User: Which surface does this minibinder cover on its target, a bacterial tyrosine specific protein phosphatases domain-containing protein?

Target: MIPFRKVELETSGSLYLHSMPGKEEPLAECFQALEETSVDRIICLNRQDELDEKSPDYAKAIADGTLPCEHIHFPIGNFGVPEDREAFLTLAKEFAEQLKAGKNILVHCAGGVGRTGTLASCITTALNKPLSLVTAAGGKAETDQQRELIASL

Starting binder: SDREAERAAIRFLNREQHREAQRGRSYPAIYRALGPAGRERLIERLKRRARAAARRSGRLSPAEQRRLDRAVRRVVLRRFAPFRPQ

Predicted complex (target, then binder):
């Protein structure tokens, strides 16, 4: 079974980080892990062309509505930051509230490190927890712009 | 049934997110940029498009249409409306 990387926030719901479903493992194994982990929502940070290129089975499952959980799409360019920073930061605060309310959330980009780590860091900051929890789960900002976005909270 | 309408709404809205993602846009951001009247106009547009998509698969009775309209609104609010803790 595929282990998702958990950010140890001590909230009722859990925050998980992962690479793009189906990219580095068969999609069915990722879906089984989503069910066994009881993930309620996937936050997808990829642009659509990345999904089509790197995991066409995942892109098809999204389009067919066959995912085992809710799919929220907020595309960010690789190594980039969102164009609408305010919406992104507002969403991060809302995901923090969802975690406190017991929702399990998985965040992914392609590799599960940079864009994923940026959102996870914003969520962690909104919970008043140290960013070392994100790096312990293998996520981290990879550019100065991503670090500046996190610091603007 | 209500379950079938819910599934149809989910498929439709996943495809709508897909279309906006090709442009680098996000439905959560789009929804939040709109005021209340704009959000209602967006929901009504999405209902019309969902009905059109459903009709390509077969006939849609008036009752099925009403169930689909309700399901579209429910899923839009669940996914894209701001989360409000109790």
């Amino acid at each position: 079974m595929i282990p998702f990387r958990k950010v140890e926030l001590e909230t009722s719901g859990s925050l998980y980080l992962h690479s793009m479903p189906g990219k580095e493992e068969p999609l069915a194994e990722c879906f089984q892990a989503l069910e066994e982990t009881s993930v309620d929502r996937i936050i997808c940070l990829n642009r659509q062309d990345e999904l089509d290129e790197k995991s066409p089975d995942y892109a098809k499952a999204i389009a067919d509505g066959t995912l085992p959980c809710e799919h929220i799409h907020f595309p960010i360019g690789n190594f980039g930051v969102p164009e609408d920073r305010e919406a992104f930061l507002t969403l991060a605060k809302e995901f923090a509230e969802q975690l406190k309310a017991g929702k399990n959330i998985l965040v992914h980009c392609a590799g599960g490190v940079g864009r994923t780590g940026t959102l996870a860091s914003c969520i962690t900051t909104a919970l008043n927890k140290p960013l070392s929890l994100v790096t312990a789960a293998g996520g981290k900002a990879e550019t100065d712009q991503q670090r500046e976005l996190i610091a603007s909270l | 049934s209500d379950r079938e309408a819910e599934r149809a709404a989910i498929r439709f809205l996943n495809r709508e997110q897909h279309r906006e993602a090709q442009r680098g846009r996000s439905y959560p951001a789009i929804y939040r940029a709109l005021g209340p009247a704009g959000r209602e106009r967006l929901i009504e547009r999405l209902k019309r498009r969902a009905r059109a998509a459903a009709r390509r698969s077969g006939r849609l009775s008036p009752a099925e249409q009403r169930r689909l309209d309700r399901a579209v609104r429910r899923v839009v609010l669940r996914r894209f409306a701001p989360f409000r803790p109790q």

Advisor: It covers a target strand running from Glu70 to His73, the loop residues Phe74 and Pro75, and helical residues including Gln48, Ile62, Leu91 and Glu94. The binder approaches with its first, second and fourth helices and the loop after the first. All structures and binding outcomes here are computed, not measured.

User: What happens when the binder takes Gln22Asn, Arg59Ser and Arg79Phe together?

Advisor: This candidate ranks far higher and becomes the parent sequence, the design that further changes build on. In helix 4, Arg79 pairs with the target's Glu70 and lies against Ile72; phenylalanine gives up the salt bridge but packs against both. In the loops, Asn22 loses glutamine's contact with the target's Gln48, and position 59 makes no lasting contact either way.

Helix 1 also adjusts. Binder Ile10 gains target Glu70, Arg11 moves from target Asp64 to Gly65, and Asn14 leaves target Ile62 for Leu67. An aromatic ring plausibly suits the nonpolar Ile72, but no change can be credited individually.

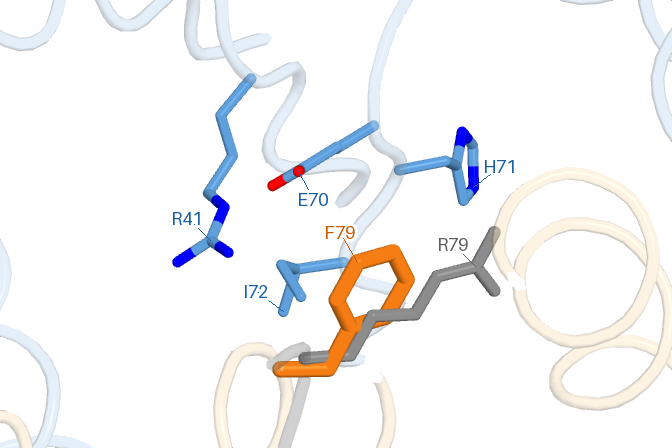
Arg79Phe beside target Arg41, Glu70, His71 and Ile72, with the old side chain gray, the new one orange and target residues blue. These views use one predicted model apiece and draw its polar contacts as dashes; some don't hold up in repeat predictions, and the text doesn't count them.

User: What does Ala21Leu do?

Advisor: It scores far below the parent sequence, with no reliable placement on the target. This loop alanine has no persistent target contact in the parent sequence, so lost contacts cannot explain the result. Leucine may simply need more room.

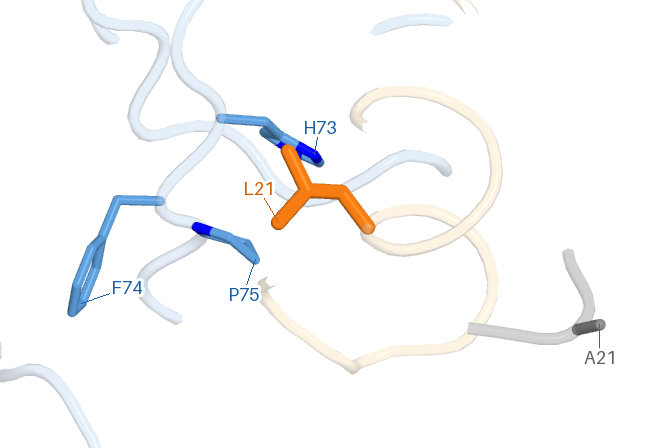
Ala21Leu, superposed on the parent sequence's pose, near target His73, Phe74 and Pro75.

User: How about Gln17Val, Pro82His and Phe83Lys?

Advisor: The calculation strongly disfavors them and leaves the binding mode uncertain. Gln17, in helix 1, hydrogen-bonds to the backbone of target His71 and His73, which valine's side chain cannot do. In helix 4, Pro82 only grazes target Glu94, while Phe83 packs against Glu94, Glu97, Gln98 and Ala101. Losing either the amide or the ring could be responsible.

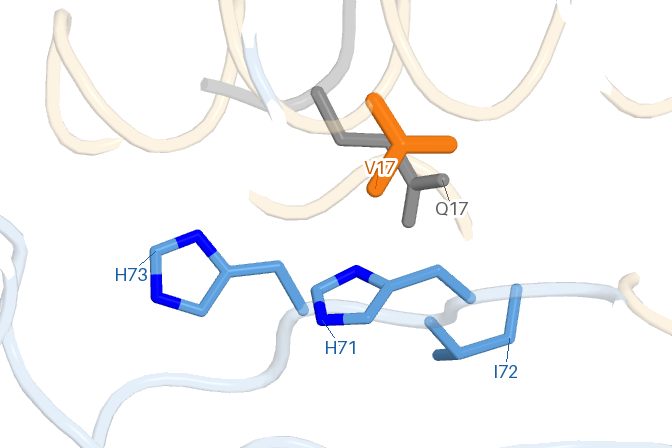
Gln17Val beside target His71, Ile72 and His73.

User: And His18Gln with Arg25Met and Phe83Ser?

Advisor: That candidate is a much poorer predicted binder, without a dependable pose. His18, in helix 1, hydrogen-bonds to target Gln48 and His71 and rests against Ile62 and His73. Glutamine keeps polar groups but lacks the flat ring. Loop residue Arg25 only brushes target Pro75, and serine removes Phe83's bulk, so the cause is unresolved.

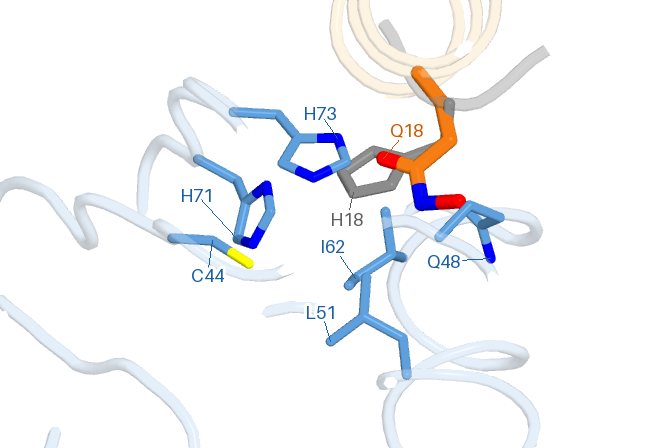
His18Gln among target Cys44, Gln48, Leu51, Ile62, His71 and His73.

User: What about Ser26Asn?

Advisor: It is predicted to be highly deleterious, and no convincing complex forms. Ser26 sits in the loop against the target's Phe74. Asparagine is also polar but larger, suggesting that space there is tight.

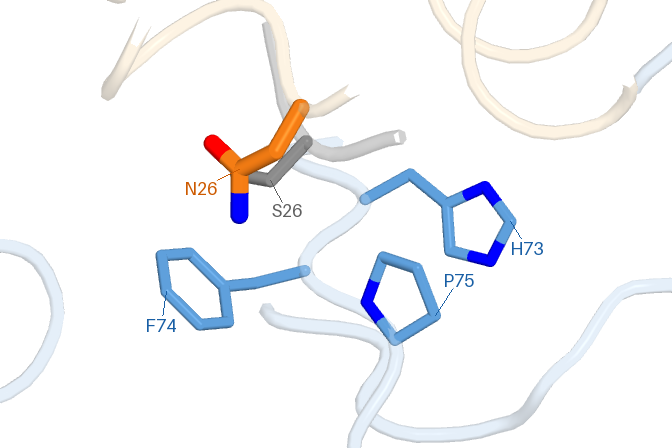
Ser26Asn beside target His73, Phe74 and Pro75.

User: How does Arg78Tyr fare?

Advisor: It ranks far lower, with its position on the target unsettled. Arg78, in helix 4, forms a salt bridge with target Glu70 and a backbone hydrogen bond to Arg41. Tyrosine would remove the repulsion from Arg41's like charge, but the salt bridge appears to matter more.

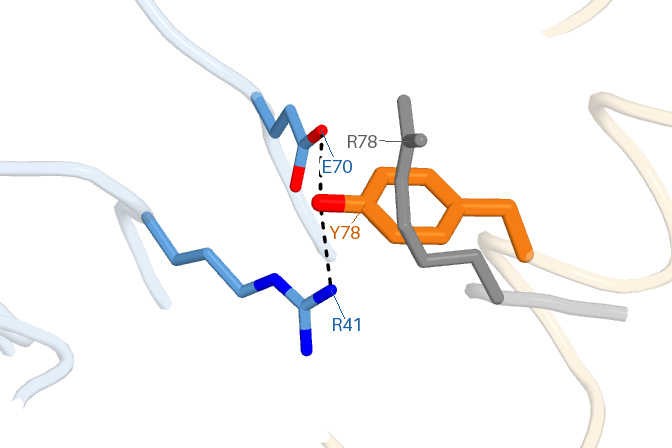
Arg78Tyr beside target Arg41 and Glu70.

User: What comes of Ala29Leu?

Advisor: The candidate scores well below the parent sequence and cannot be placed with confidence. Ala29, in helix 2, lies against the target's Asp84. A bulky hydrocarbon probably fits badly next to that carboxylate.

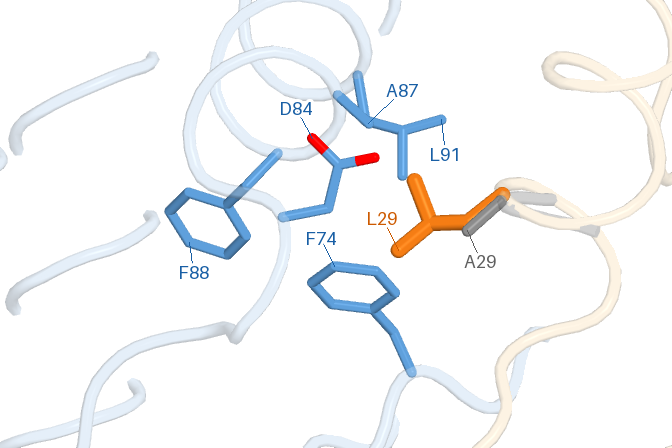
Ala29Leu near target Phe74, Asp84, Ala87, Phe88 and Leu91.

User: Suppose the binder takes Gly24Trp, Ser26Trp and Tyr27Phe?

Advisor: Together they are heavily disfavored, giving no trustworthy arrangement. Gly24 skims target Pro75, Ser26 meets Phe74, and Tyr27, starting helix 2, scarcely reaches His73. The tryptophans may crowd the loop, and replacing glycine restricts its backbone, but neither effect is separated from losing the tyrosine hydroxyl.

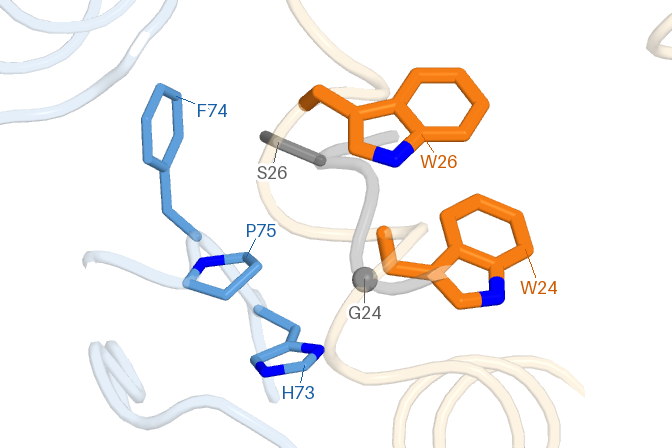
Ser26Trp and Gly24Trp, superposed on the parent sequence's pose, near target His73, Phe74 and Pro75.

User: What is the effect of Gln17Asn?

Advisor: This is a far poorer predicted binder, with no clear docking position. Asparagine keeps the amide but is one carbon shorter, so it probably cannot reach the backbone of target His71 and His73. That fits the valine candidate too: the position seems to need both length and hydrogen bonding.

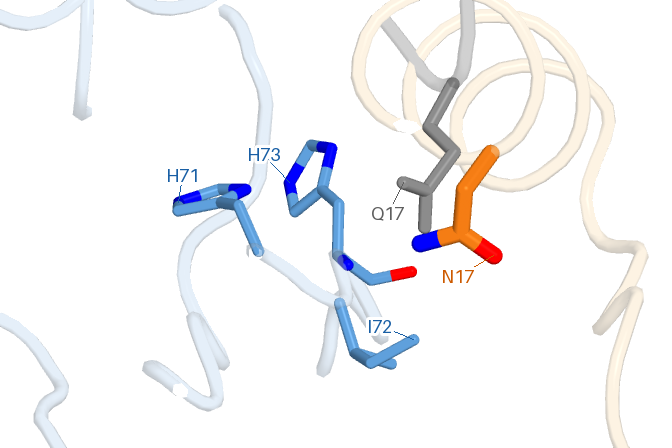
Gln17Asn beside target His71, Ile72 and His73.

User: How do Arg25Tyr, Ser26Asn and Arg32Glu do together?

Advisor: They rank much lower, and the pose is undetermined. Arg32, in helix 2, pairs with target Glu94, which glutamate would repel. However, Ser26Asn alone already causes a large drop, so this says little about the charge reversal or about replacing Arg25 at the edge of target Pro75.

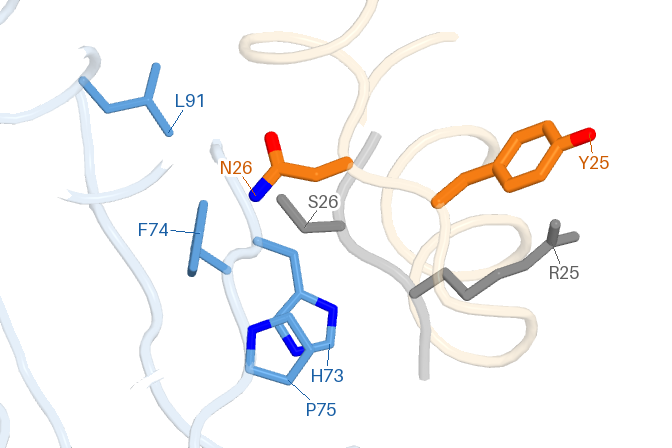
Ser26Asn and Arg25Tyr near target His73, Phe74, Pro75 and Leu91.

User: And Arg15Leu?

Advisor: The calculation disfavors it sharply and finds no credible pose. Arg15, in helix 1, leans on the target's Ala63. Leucine could also pack against alanine, so that contact does not explain the drop; arginine's length or charge may matter.

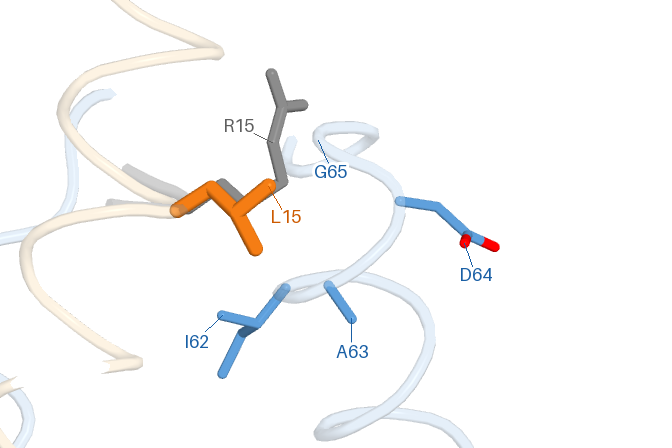
Arg15Leu, superposed on the parent sequence's pose, near target Ile62, Ala63, Asp64 and Gly65.

User: What about Arg11Tyr, Asn14Val and Pro82His?

Advisor: The combination is predicted to be severely deleterious, leaving the complex ill defined. In helix 1, Arg11 rests on target Gly65, while Asn14 packs against Leu67, Glu70 and His71 and hydrogen-bonds to the backbone of Cys69 and His71. Valine has no amide for those bonds, a plausible cause, although the accompanying changes could contribute.

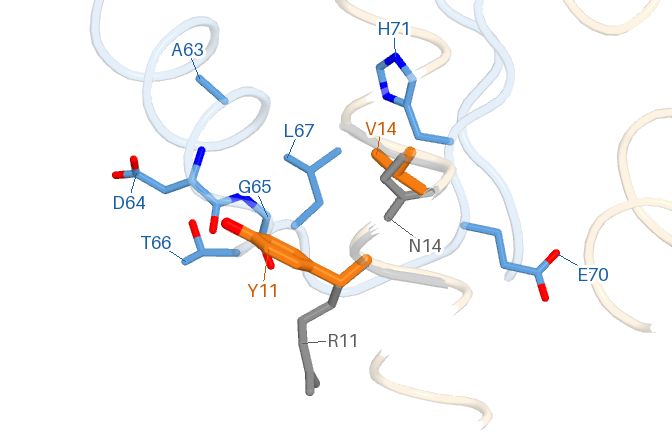
Asn14Val and Arg11Tyr, superposed on the parent sequence's pose, near target Ala63 through Leu67, Glu70 and His71.

User: How does Arg25Leu compare?

Advisor: It scores far below the parent sequence and has no assured placement. Arg25's marginal contact with target Pro75 does not account for that. The methionine and tyrosine candidates also remove its charge, so the loop may prefer a charged residue, though only leucine is tried alone.

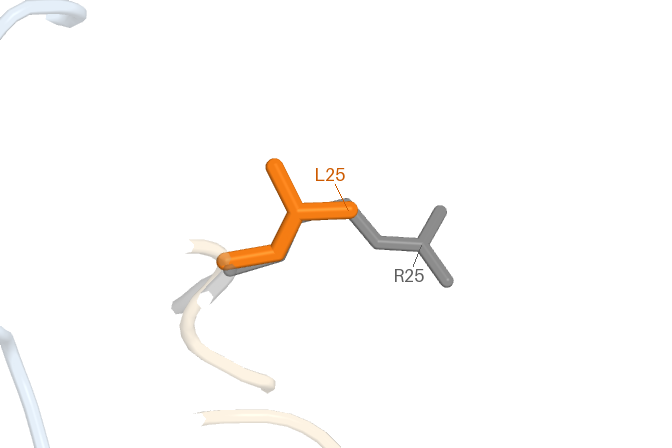
Arg25Leu, with no target residue close enough to be drawn.

User: What does His18Asn give?

Advisor: A much poorer predicted binder, whose orientation is uncertain. Asparagine may be too short to bridge target Gln48 and His71 while covering Ile62 and His73. Together with the glutamine candidate, this suggests that an amide cannot replace the histidine ring.

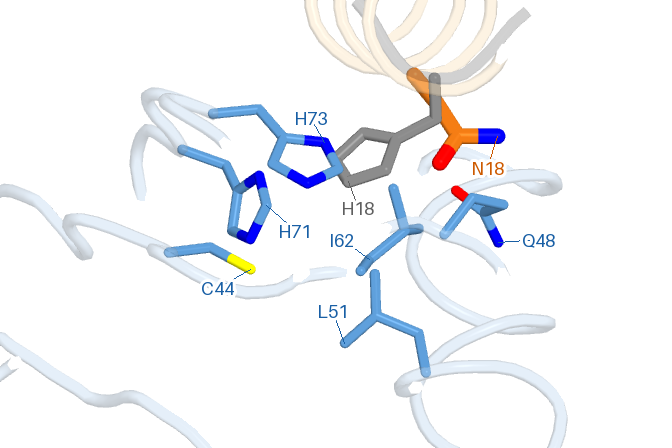
His18Asn among target Cys44, Gln48, Leu51, Ile62, His71 and His73.

User: And Ser26Ile?

Advisor: It ranks far lower, with no well-supported pose. Isoleucine might seem a natural partner for the target's Phe74, but asparagine, tryptophan and isoleucine are all larger than serine and all appear in disfavored candidates. Size is the likeliest shared problem.

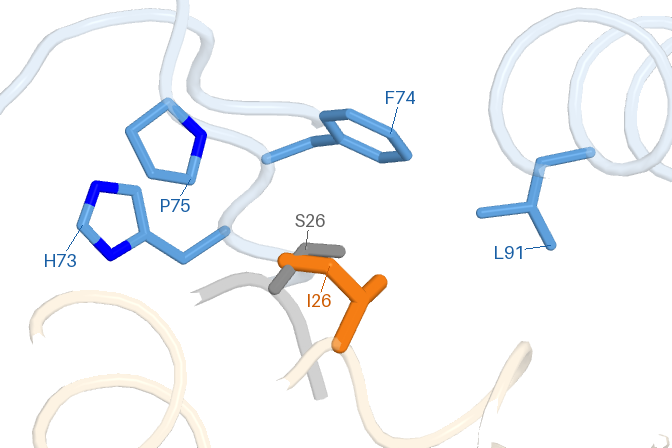
Ser26Ile near target His73, Phe74, Pro75 and Leu91.

User: What happens with His18Tyr, Arg78Asn and Phe79Ile?

Advisor: This candidate is strongly disfavored and lacks a reliable binding mode. Tyrosine is aromatic but may overfill His18's site between target Gln48 and His71. Asparagine forfeits Arg78's salt bridge to target Glu70, and isoleucine would reshape Phe79's packing against Glu70 and Ile72. Their separate effects are unknown.

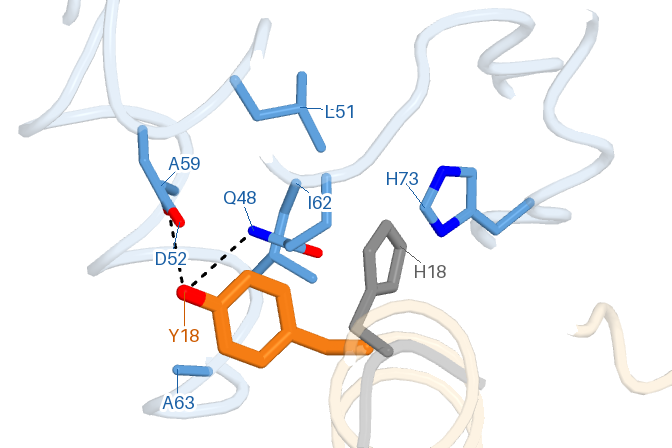
His18Tyr among target Gln48, Leu51, Asp52, Ala59, Ile62, Ala63 and His73.

User: What does Pro28Ile do?

Advisor: It is predicted to be beneficial, and this candidate becomes the parent sequence. Pro28, near the start of helix 2, packs against the target's Leu91. Isoleucine keeps that contact and adds Phe74, so its branched side chain probably covers this hydrophobic patch more fully.

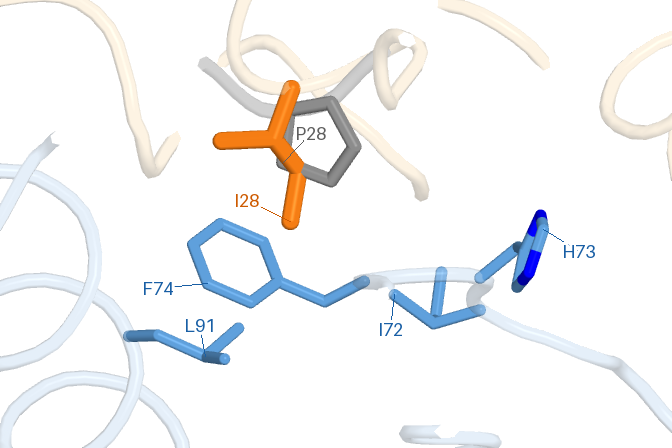
Pro28Ile beside target Ile72, His73, Phe74 and Leu91.

User: And Phe79Met?

Advisor: It is predicted to be about neutral, so the parent sequence keeps phenylalanine. Methionine packs against the same target residues, Glu70 and Ile72, and the binder's Phe80 gains contact with Ile72. The position seems to accept a sizeable nonpolar side chain without requiring a ring.

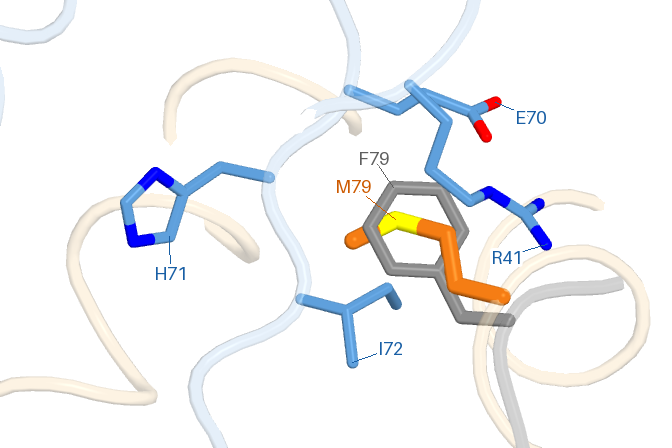
Phe79Met beside target Arg41, Glu70, His71 and Ile72.

User: Which design is best overall?

Advisor: The one carrying Gln22Asn, Pro28Ile, Arg59Ser and Arg79Phe. It ranks far above the starting binder, and its interface is predicted with confidence.

Final binder: SDREAERAAIRFLNREQHREANRGRSYIAIYRALGPAGRERLIERLKRRARAAARRSGSLSPAEQRRLDRAVRRVVLRFFAPFRPQ

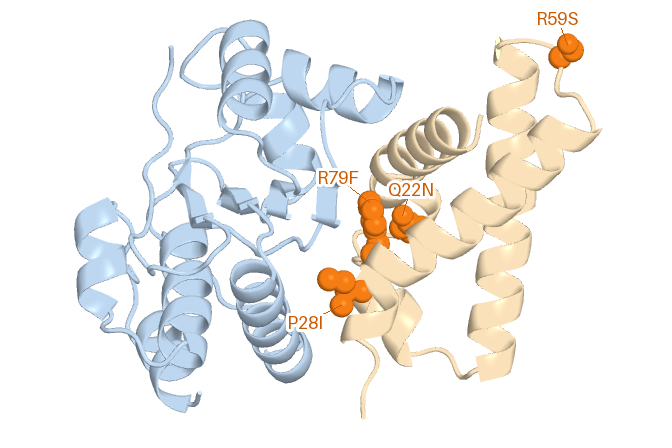
The final complex, with the target pale blue, the binder pale orange and side chains that differ from the start as orange spheres.

User: So what does this target want from a binder?

Advisor: The predictions favor precisely fitting polar side chains along the target's Cys69 to His73 stretch. Binder Asn14 and Gln17 hydrogen-bond to its backbone, and His18 links target Gln48 and His71. Positions 17 and 18 have the firmest support, since even conservative single changes there are strongly disfavored.

On either side, the predictions favor nonpolar packing: isoleucine at binder position 28 against target Phe74 and Leu91, and phenylalanine or methionine at 79 against Glu70 and Ile72. They also favor keeping binder Arg78 paired with target Glu70. Binder Phe83 packs against target Glu94, though its importance is never isolated.

The calculation disfavors extra bulk at binder Ala21, Ser26 and Ala29, and leucine in place of Arg15 or Arg25. Added hydrophobicity appears to help only where there is both room and a nonpolar target surface to meet it.